# Fitting a minibinder to a mixed surface on IP07030p

This site on the fruit fly protein IP07030p posed a problem of mixed chemistry. Its mostly helical surface placed greasy and aromatic side chains beside serines and charged groups, so a binder had to cover hydrocarbon without stranding polar atoms away from water.

Target sequence: MDNDNMLDFTDLISCKDLPNITLHNIRPIYSIKVFMSEPKNSNVSIAELIKRQEVSAEQCRKALKVIKDRLLLKMAALQELKKYLLDLHSEIKKPGAGTRFVTNQEKVKLHFLDETEIREVELSDAVERCNIKLSSLYCEILALDSDMGSVAYLERVAQINKDFIMDWHKTQRQNKTSNIHCSGQGVKKTF

Starting 63-residue minibinder: VTLEEAERELERLEKKFPRLFRNEEVREELVKRMRRYYYAGISSEEFDRMMDGLEAFFATFLR

The two are predicted to dock like this:
């Protein structure tokens, strides 16, 4: 295992504005015995170990909700901007208008769906501003999609770890019960 | 995941979605994403699942 040189998986998450959400660097449990012997786990109750995984999974679900909502907004903004660009080009090329000058005096109001600010810009600048915004939206959408995948992975790891700890604990209780009722004398070695 | 696996997958996605890759910032973000997966030590199985999800996302929303 290469634990000392691995990056914190939460550093892969670009989204930083997650108020009241703390994502934990939960790693898969590959060996329950190694996990239980680690100093941070060895003197901790089973209930607390399970709670730690459950809290991490809940934080991931909260983050996913926020990230999904932001992704949907950015995608809606992208679709609206694409429609606006088509309409803007159609207005410039309308039949019967002849060759039309784009002048500095023609102004349009730009409102990007994902922003609160309304900008009044000259028509000659509007297409460039929309293209810059379009490029920005593509990058934001990709970053949010990447974050969603990374947080979903952390949530699955926490859930699997929780199940692993629970199943191990149940097996230990069952083995103790079986050993007690089967014990008549000392332990005998059989093949 | 290896850097070679990540580079091969990036080339495959570029061939499938060429209009998306004309945006240089999109390419840069995807390269950064692949490097993050490599440094995090994500298994090839996990990488394949994430790439399948990304490809489905491209086909549905960004095509």
């Amino acid at each position: 295992m290469d634990n000392d040189n691995m990056l914190d998986f939460t550093d892969l998450i670009s989204c930083k504005d997650l108020p009241n959400i703390t994502l934990h660097n939960i790693r898969p449990i590959y060996s329950i015995k190694v996990f239980m012997s680690e100093p941070k786990n060895s003197n901790v109750s089973i209930a607390e170990l399970i709670k730690r995984q459950e809290v991490s999974a809940e934080q991931c679900r909260k983050a996913l909700k926020v990230i999904k909502d932001r992704l949907l907004l950015k995608m809606a903004a992208l679709q609206e901007l694409k429609k606006y660009l088509l309409d803007l080009h159609s207005e410039i090329k309308k039949p019967g208008a002849g060759t039309r000058f784009v002048t500095n005096q023609e102004k349009v109001k730009l409102h990007f769906l994902d922003e609160t600010e309304i900008r009044e810009v000259e028509l000659s600048d509007a297409v460039e501003r929309c293209n810059i915004k379009l490029s920005s939206l593509y990058c934001e959408i990709l970053a949010l999609d990447s974050d969603m995948g990374s947080v979903a992975y952390l949530e699955r790891v926490a859930q699997i770890n929780k199940d692993f700890i629970m199943d191990w604990h149940k097996t230990q209780r069952q083995n103790k019960t079986s050993n007690i009722h089967c014990s008549g004398q000392g332990v005998k070695k059989t093949f | 995941v290896t850097l070679e696996e990540a580079e091969r997958e990036l080339e495959r996605l570029e061939k499938k979605f060429p209009r998306l890759f004309r945006n240089e910032e999109v390419r840069e973000e995807l390269v950064k994403r692949m490097r993050r997966y490599y440094y995090a030590g994500i298994s090839s199985e996990e990488f394949d699942r994430m790439m399948d999800g990304l490809e489905a996302f491209f086909a549905t929303f960004l095509r």

All structures and binding effects here were computed rather than measured, and may be mistaken. Each variant was compared with the baseline, the best design up to that point.

## Helices 3 and 4 and their connecting loop

Mutating binder phenylalanine 57 to leucine was predicted to stabilize the complex greatly. The starting design could not be placed reliably on the target, whereas Leu57, on helix 4, settled against target Met75, Ile141 and Asp145. The smaller, branched side chain probably fitted better than a rigid ring. This became the baseline.

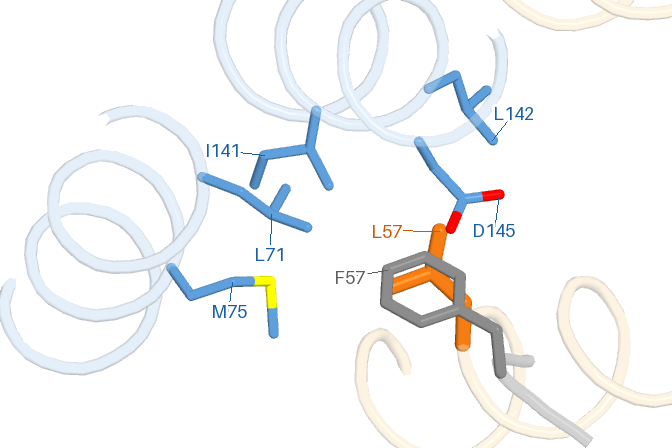
Phenylalanine 57 (gray) to leucine (orange), with target residues including Met75, Ile141 and Asp145 in blue. Here and below, any dashes link polar atoms that lie close in one sampled model; the text counts only contacts that most of the models share.

Tyrosine 39 to aspartate with serine 43 to proline ranked better, and both were kept. Position 39 largely let go of target Leu7. In the loop, Pro43 exchanged serine's hydrogen bond to the target Phe191 backbone for packing against target Tyr153, while binder Ile42 and Arg49 reached target Leu12 and Arg156, respectively. Proline often sits well against aromatic rings, but neither mutation was tested alone.

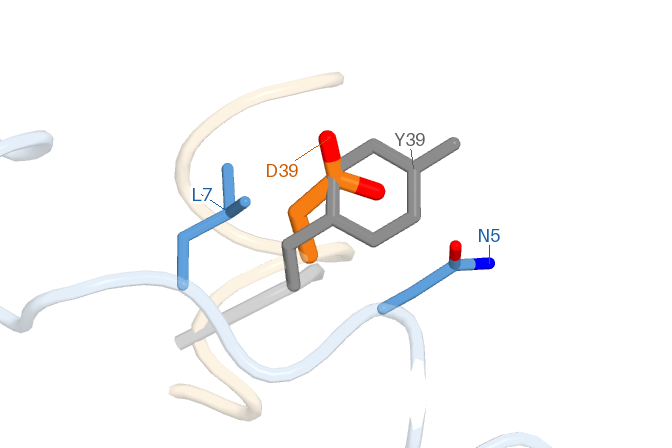
Tyrosine 39 to aspartate, with target Asn5 and Leu7.

Glutamate 29 to phenylalanine, on helix 3, was inferior by the score. The ring retained target Leu142 and added Ile13, Ala143 and Ser146, but binder Arg33 lost its hydrogen bond to the target backbone, and binder Ala40 and Ile42 left target Leu12. The extra bulk may have cost more than it gained.

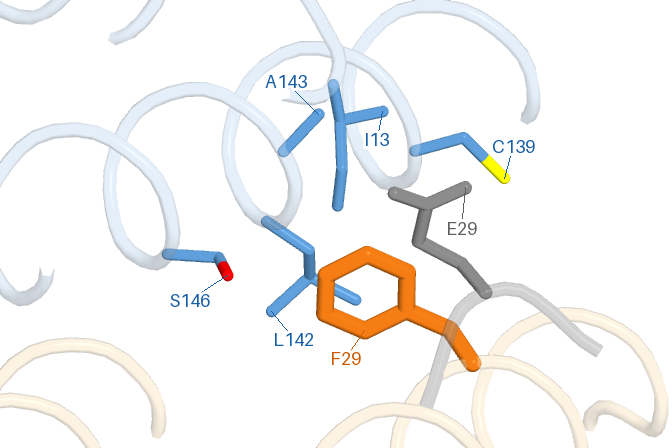
Glutamate 29 to phenylalanine, with target Ile13, Leu142, Ala143 and Ser146.

Threonine 60 to valine left the ranking about level and was not kept. Threonine only grazed target Met75 and Gln79. Valine rested on Met75 and hydrogen bonded through its backbone to target Lys82, without evident benefit.

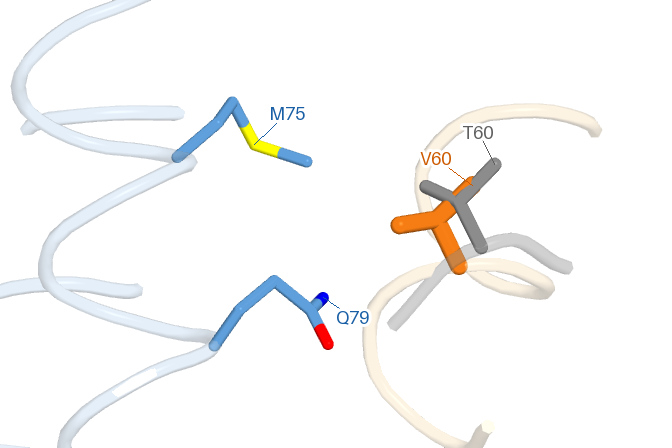
Threonine 60 to valine, with target Met75 and Gln79.

## The aromatics facing target Leu142 and Ser146

Together, tyrosine 37 to phenylalanine and phenylalanine 58 to tyrosine ranked far worse. Position 37 still brushed target Ser146 and Ser150, and position 58 still met target Leu142, but binder Arg36 lost its hydrogen bond to Ser146, and packing on target Leu12 diminished. Removing one hydroxyl, adding the other beside a leucine, or both could have been responsible.

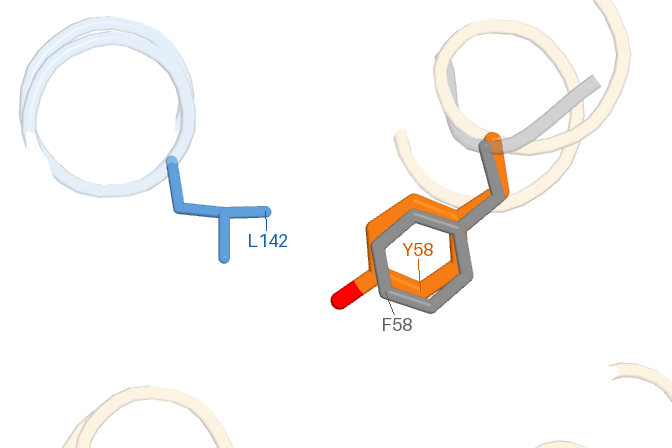
Phenylalanine 58 to tyrosine, with target Leu142.

Tyrosine 37 to tryptophan with phenylalanine 58 to lysine was predicted to destabilize the complex severely. No reliable binding arrangement emerged, so crowding at 37 and a charge beside target Leu142 remained only plausible explanations.

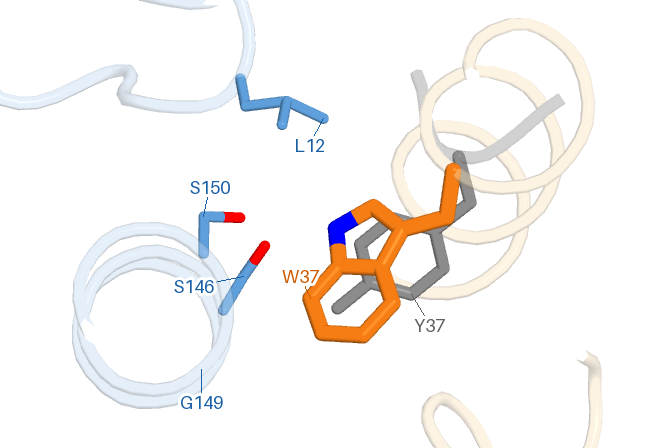
Tyrosine 37 to tryptophan, overlaid on the earlier design's pose, with target Leu12, Ser146, Gly149 and Ser150.

## Around target Ser135, Tyr153 and Arg156

The variant combining glutamate 25 to asparagine and isoleucine 42 to threonine was far inferior by the score. Asn25 preserved the hydrogen bond to target Ser135, while Thr42 traded target Leu12 and Tyr153 for Phe9. Binder Phe61 also left target Leu78 and Tyr138 as binder Leu62 moved in, suggesting a wider shift that could not be assigned to either mutation.

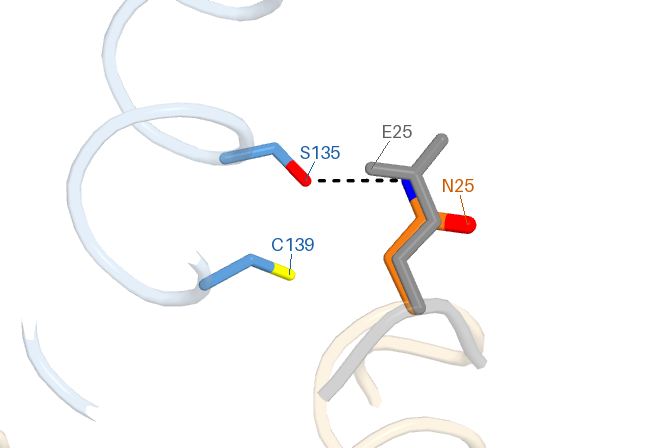
Glutamate 25 to asparagine, with target Ser135 and Cys139.

Glutamate 46 to threonine ranked much like the baseline, which stayed in place. Packing on target Tyr153 persisted, and a hydrogen bond to the target Phe191 backbone replaced the salt bridge with target Arg156. That charge pair therefore seemed replaceable.

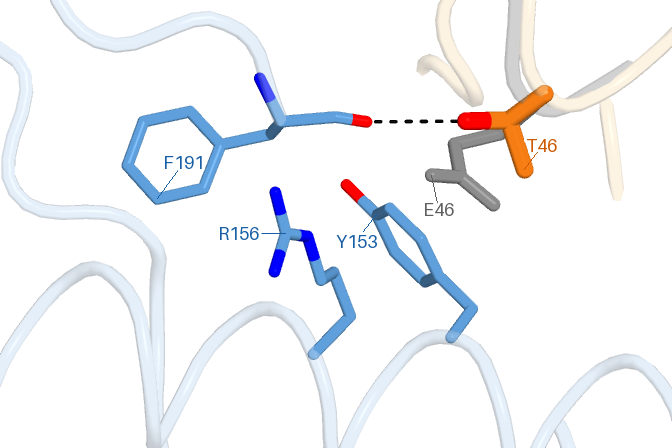
Glutamate 46 to threonine, with target Tyr153, Arg156 and Phe191.

## Along the face of helix 4

With methionine 50 to threonine, the design ranked far worse. Methionine had lain across target Gly149 and Tyr153, whereas threonine made no lasting contact, and binder Arg36, Ile42 and Phe61 lost contacts too. Glycine leaves a hollow on a helix surface, which probably needed methionine's reach to fill it.

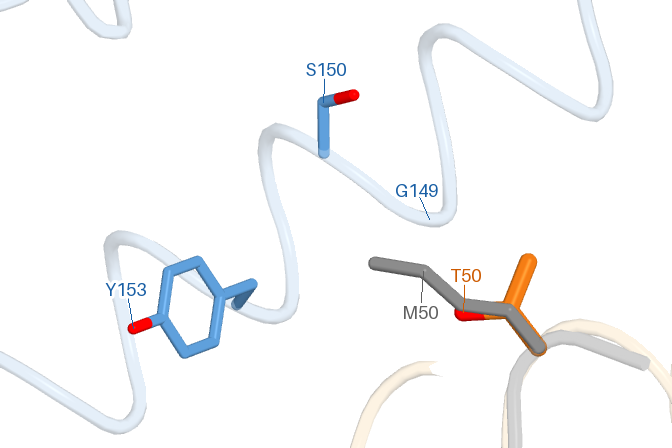
Methionine 50 to threonine, with target Gly149, Ser150 and Tyr153.

Reverting leucine 57 to phenylalanine was predicted to destabilize the complex sharply. The ring held target Ile141 but gave up Met75 and Asp145, and binder Phe61 slipped off target Leu142. This reinforced the inference that shape mattered more here than hydrophobic bulk.

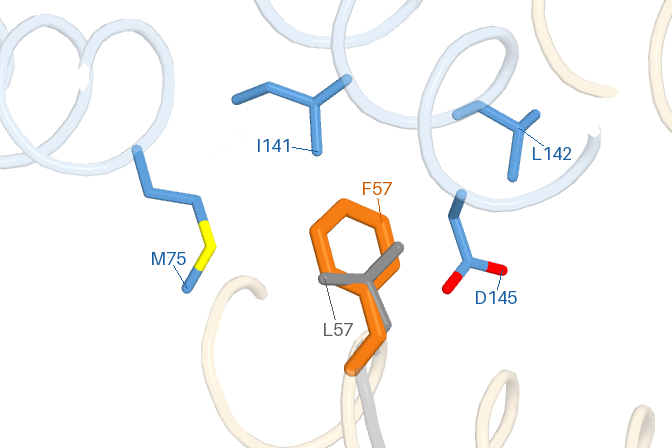
Leucine 57 to phenylalanine, with target Met75, Ile141, Leu142 and Asp145.

Arginine 49 to asparagine was roughly neutral by the score and was not adopted. Arginine had packed against target Arg156 despite their like charges, while asparagine had no stable partner. Lost packing and relieved repulsion may have cancelled.

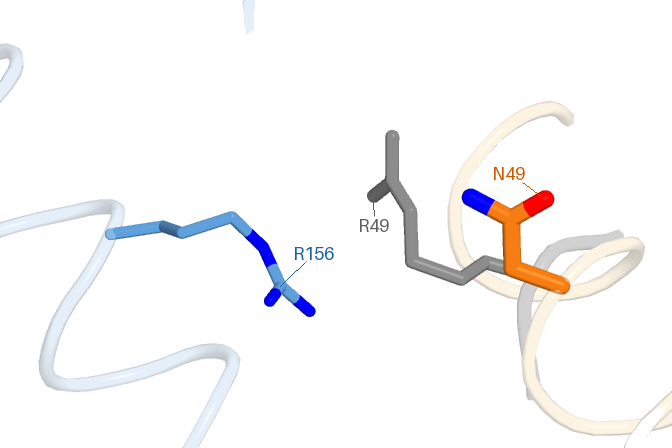
Arginine 49 to asparagine, with target Arg156.

## The polar contacts around target Asp145

Valine 26 to isoleucine plus arginine 33 to proline ranked far worse. In the baseline, Val26 touched target Tyr138 and Leu142, while Arg33 hydrogen bonded to the Leu142 backbone, formed a salt bridge with target Asp145 and leaned on target Ser146. The variant had no dependable placement. Proline plausibly disrupted helix 3, although the isoleucine could have contributed.

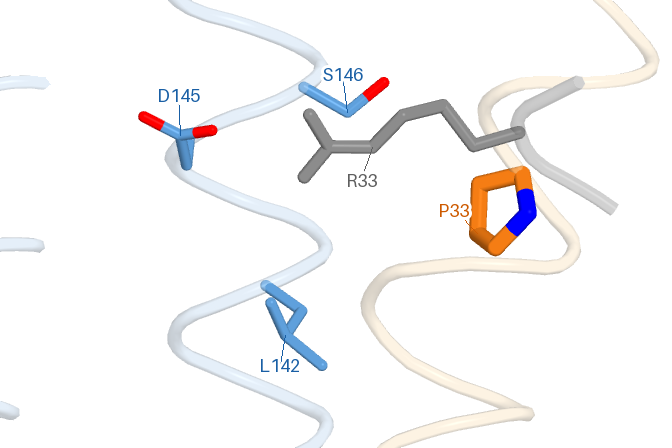
Arginine 33 to proline, overlaid on the earlier design's pose, with target Leu142, Asp145 and Ser146.

Pairing glutamate 46 to aspartate with leucine 54 to methionine gave a far inferior design by the score. Asp46 kept target Tyr153 and Arg156, and Met54 pressed on target Leu142, which leucine had only skimmed. However, binder Arg33 switched from target Leu142 and Asp145 to Ser14 and Asp147, and binder Arg36 lost target Ser146. These conservative mutations apparently disturbed the polar network, though their separate effects were unknown.

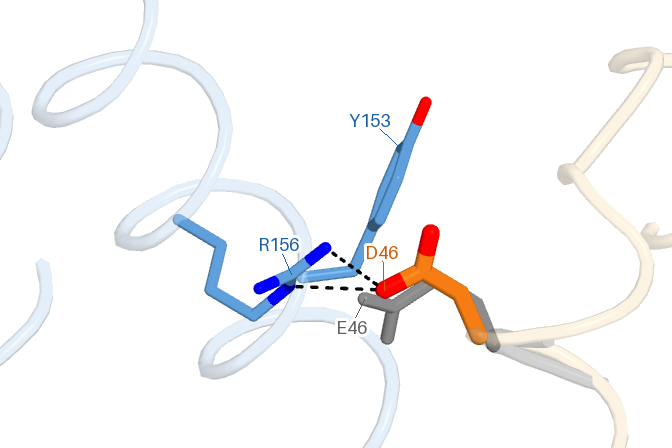
Glutamate 46 to aspartate, with target Tyr153 and Arg156.

Arginine 36 to lysine ranked about the same and was set aside. Lysine lost the hydrogen bond to target Ser146 and only brushed target Asp11 and Leu12. Losing that bond was thus unlikely, by itself, to explain the earlier large drops.

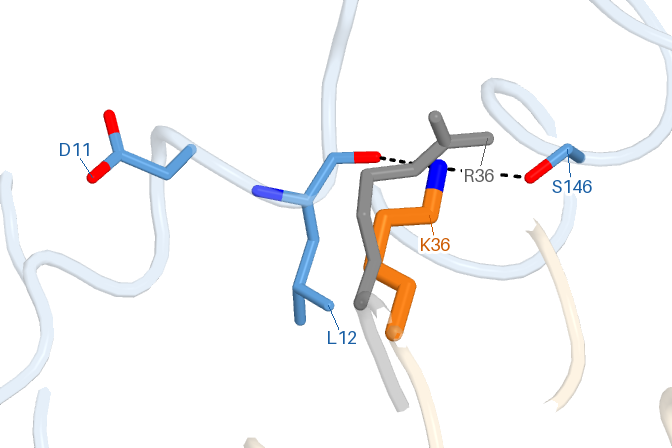
Arginine 36 to lysine, with target Asp11, Leu12 and Ser146.

Arginine 33 to alanine was predicted to destabilize the complex greatly. The methyl group scarcely reached target Ser146 and could replace neither the hydrogen bond to the target Leu142 backbone nor the salt bridge to target Asp145. Since alanine suits helices, missing interactions seemed a likelier cause than a damaged fold.

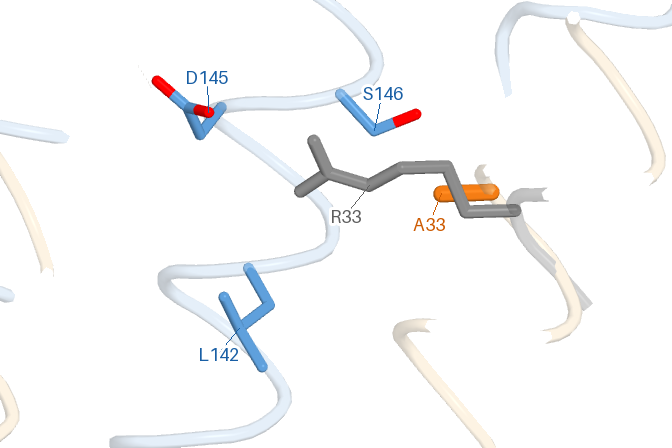
Arginine 33 to alanine, with target Leu142, Asp145 and Ser146.

Arginine 33 to glutamine with arginine 36 to histidine roughly tied the baseline and was not carried forward. Gln33 lacked the salt bridge but kept the hydrogen bond to the target Leu142 backbone and the packing on target Ser146. His36 retained target Leu12 but not Ser146. Set beside the alanine result, this suggested that reach and polarity at 33 mattered more than charge.

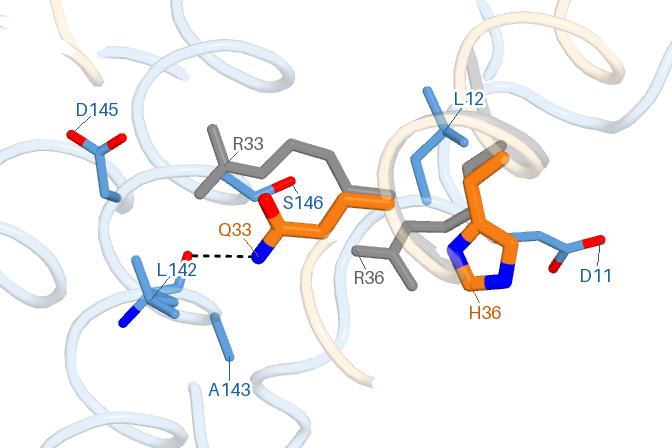
Arginine 33 to glutamine and arginine 36 to histidine, with target Leu12, Leu142, Asp145 and Ser146.

## The C-terminus and the end of helix 3

At the binder's tail, arginine 63 to methionine made little difference to the ranking and was dropped. Both side chains merely grazed target Lys82, consistent with a peripheral position.

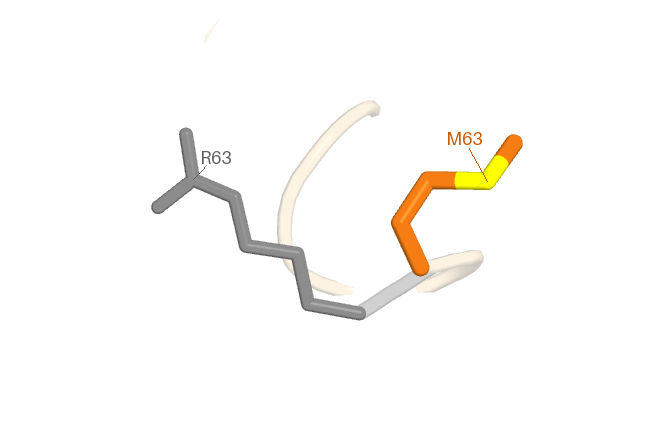
Arginine 63 to methionine, with no target residue near enough to draw.

Alanine 40 to leucine was superior by the score and was kept. Alanine had touched target Leu12, whereas leucine reached target Ser150, Tyr153 and Leu154, probably burying more hydrophobic surface. Binder Arg36 exchanged its hydrogen bond to target Ser146 for one to the target Ile13 backbone, while binder Glu25 and Ile42 released target Ser135 and Leu12, respectively.

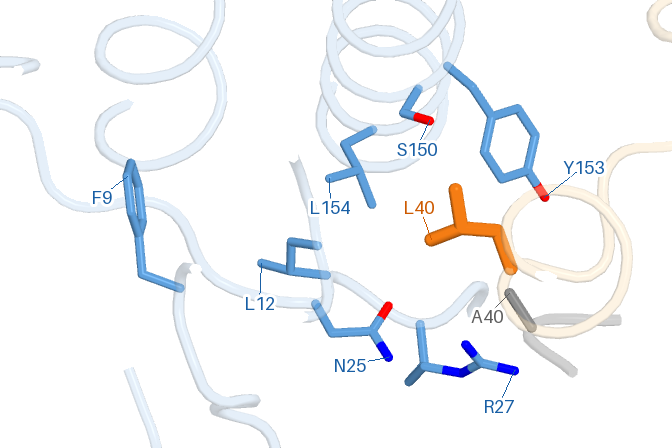
Alanine 40 to leucine, with target Leu12, Ser150, Tyr153 and Leu154.

## The whole interface

The best design carried phenylalanine 57 to leucine, tyrosine 39 to aspartate, serine 43 to proline and alanine 40 to leucine. It ranked far better than the start and had a confidently predicted interface.

Final sequence: VTLEEAERELERLEKKFPRLFRNEEVREELVKRMRRYYDLGIPSEEFDRMMDGLEALFATFLR

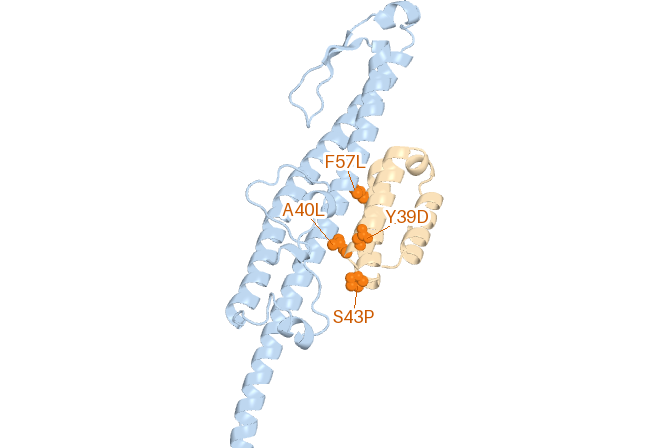
The final complex, with the target pale blue, the binder pale orange and side chains differing from the start as orange spheres.

The predictions favored well-fitted hydrophobic side chains on the binder: leucine at 57 against target Met75 and Ile141, methionine at 50 over target Gly149, and leucine at 40 against target Tyr153 and Leu154. Binder Phe58 and Phe61 covered target Leu142, and binder Ile42 and Pro43 met Tyr153, although their individual contributions were not isolated. Position 33 appeared to need a long polar side chain reaching the target helix near Ser146, while 36, 46, 49, 60 and 63 each tolerated a substitution.

The predictions disfavored phenylalanine at 29 or 57 and short side chains at 33 or 50. The paired mutations also gave reason for caution about proline within helix 3, altered aromatics at 37 and 58, and even mild changes at 25 with 42 or at 46 with 54.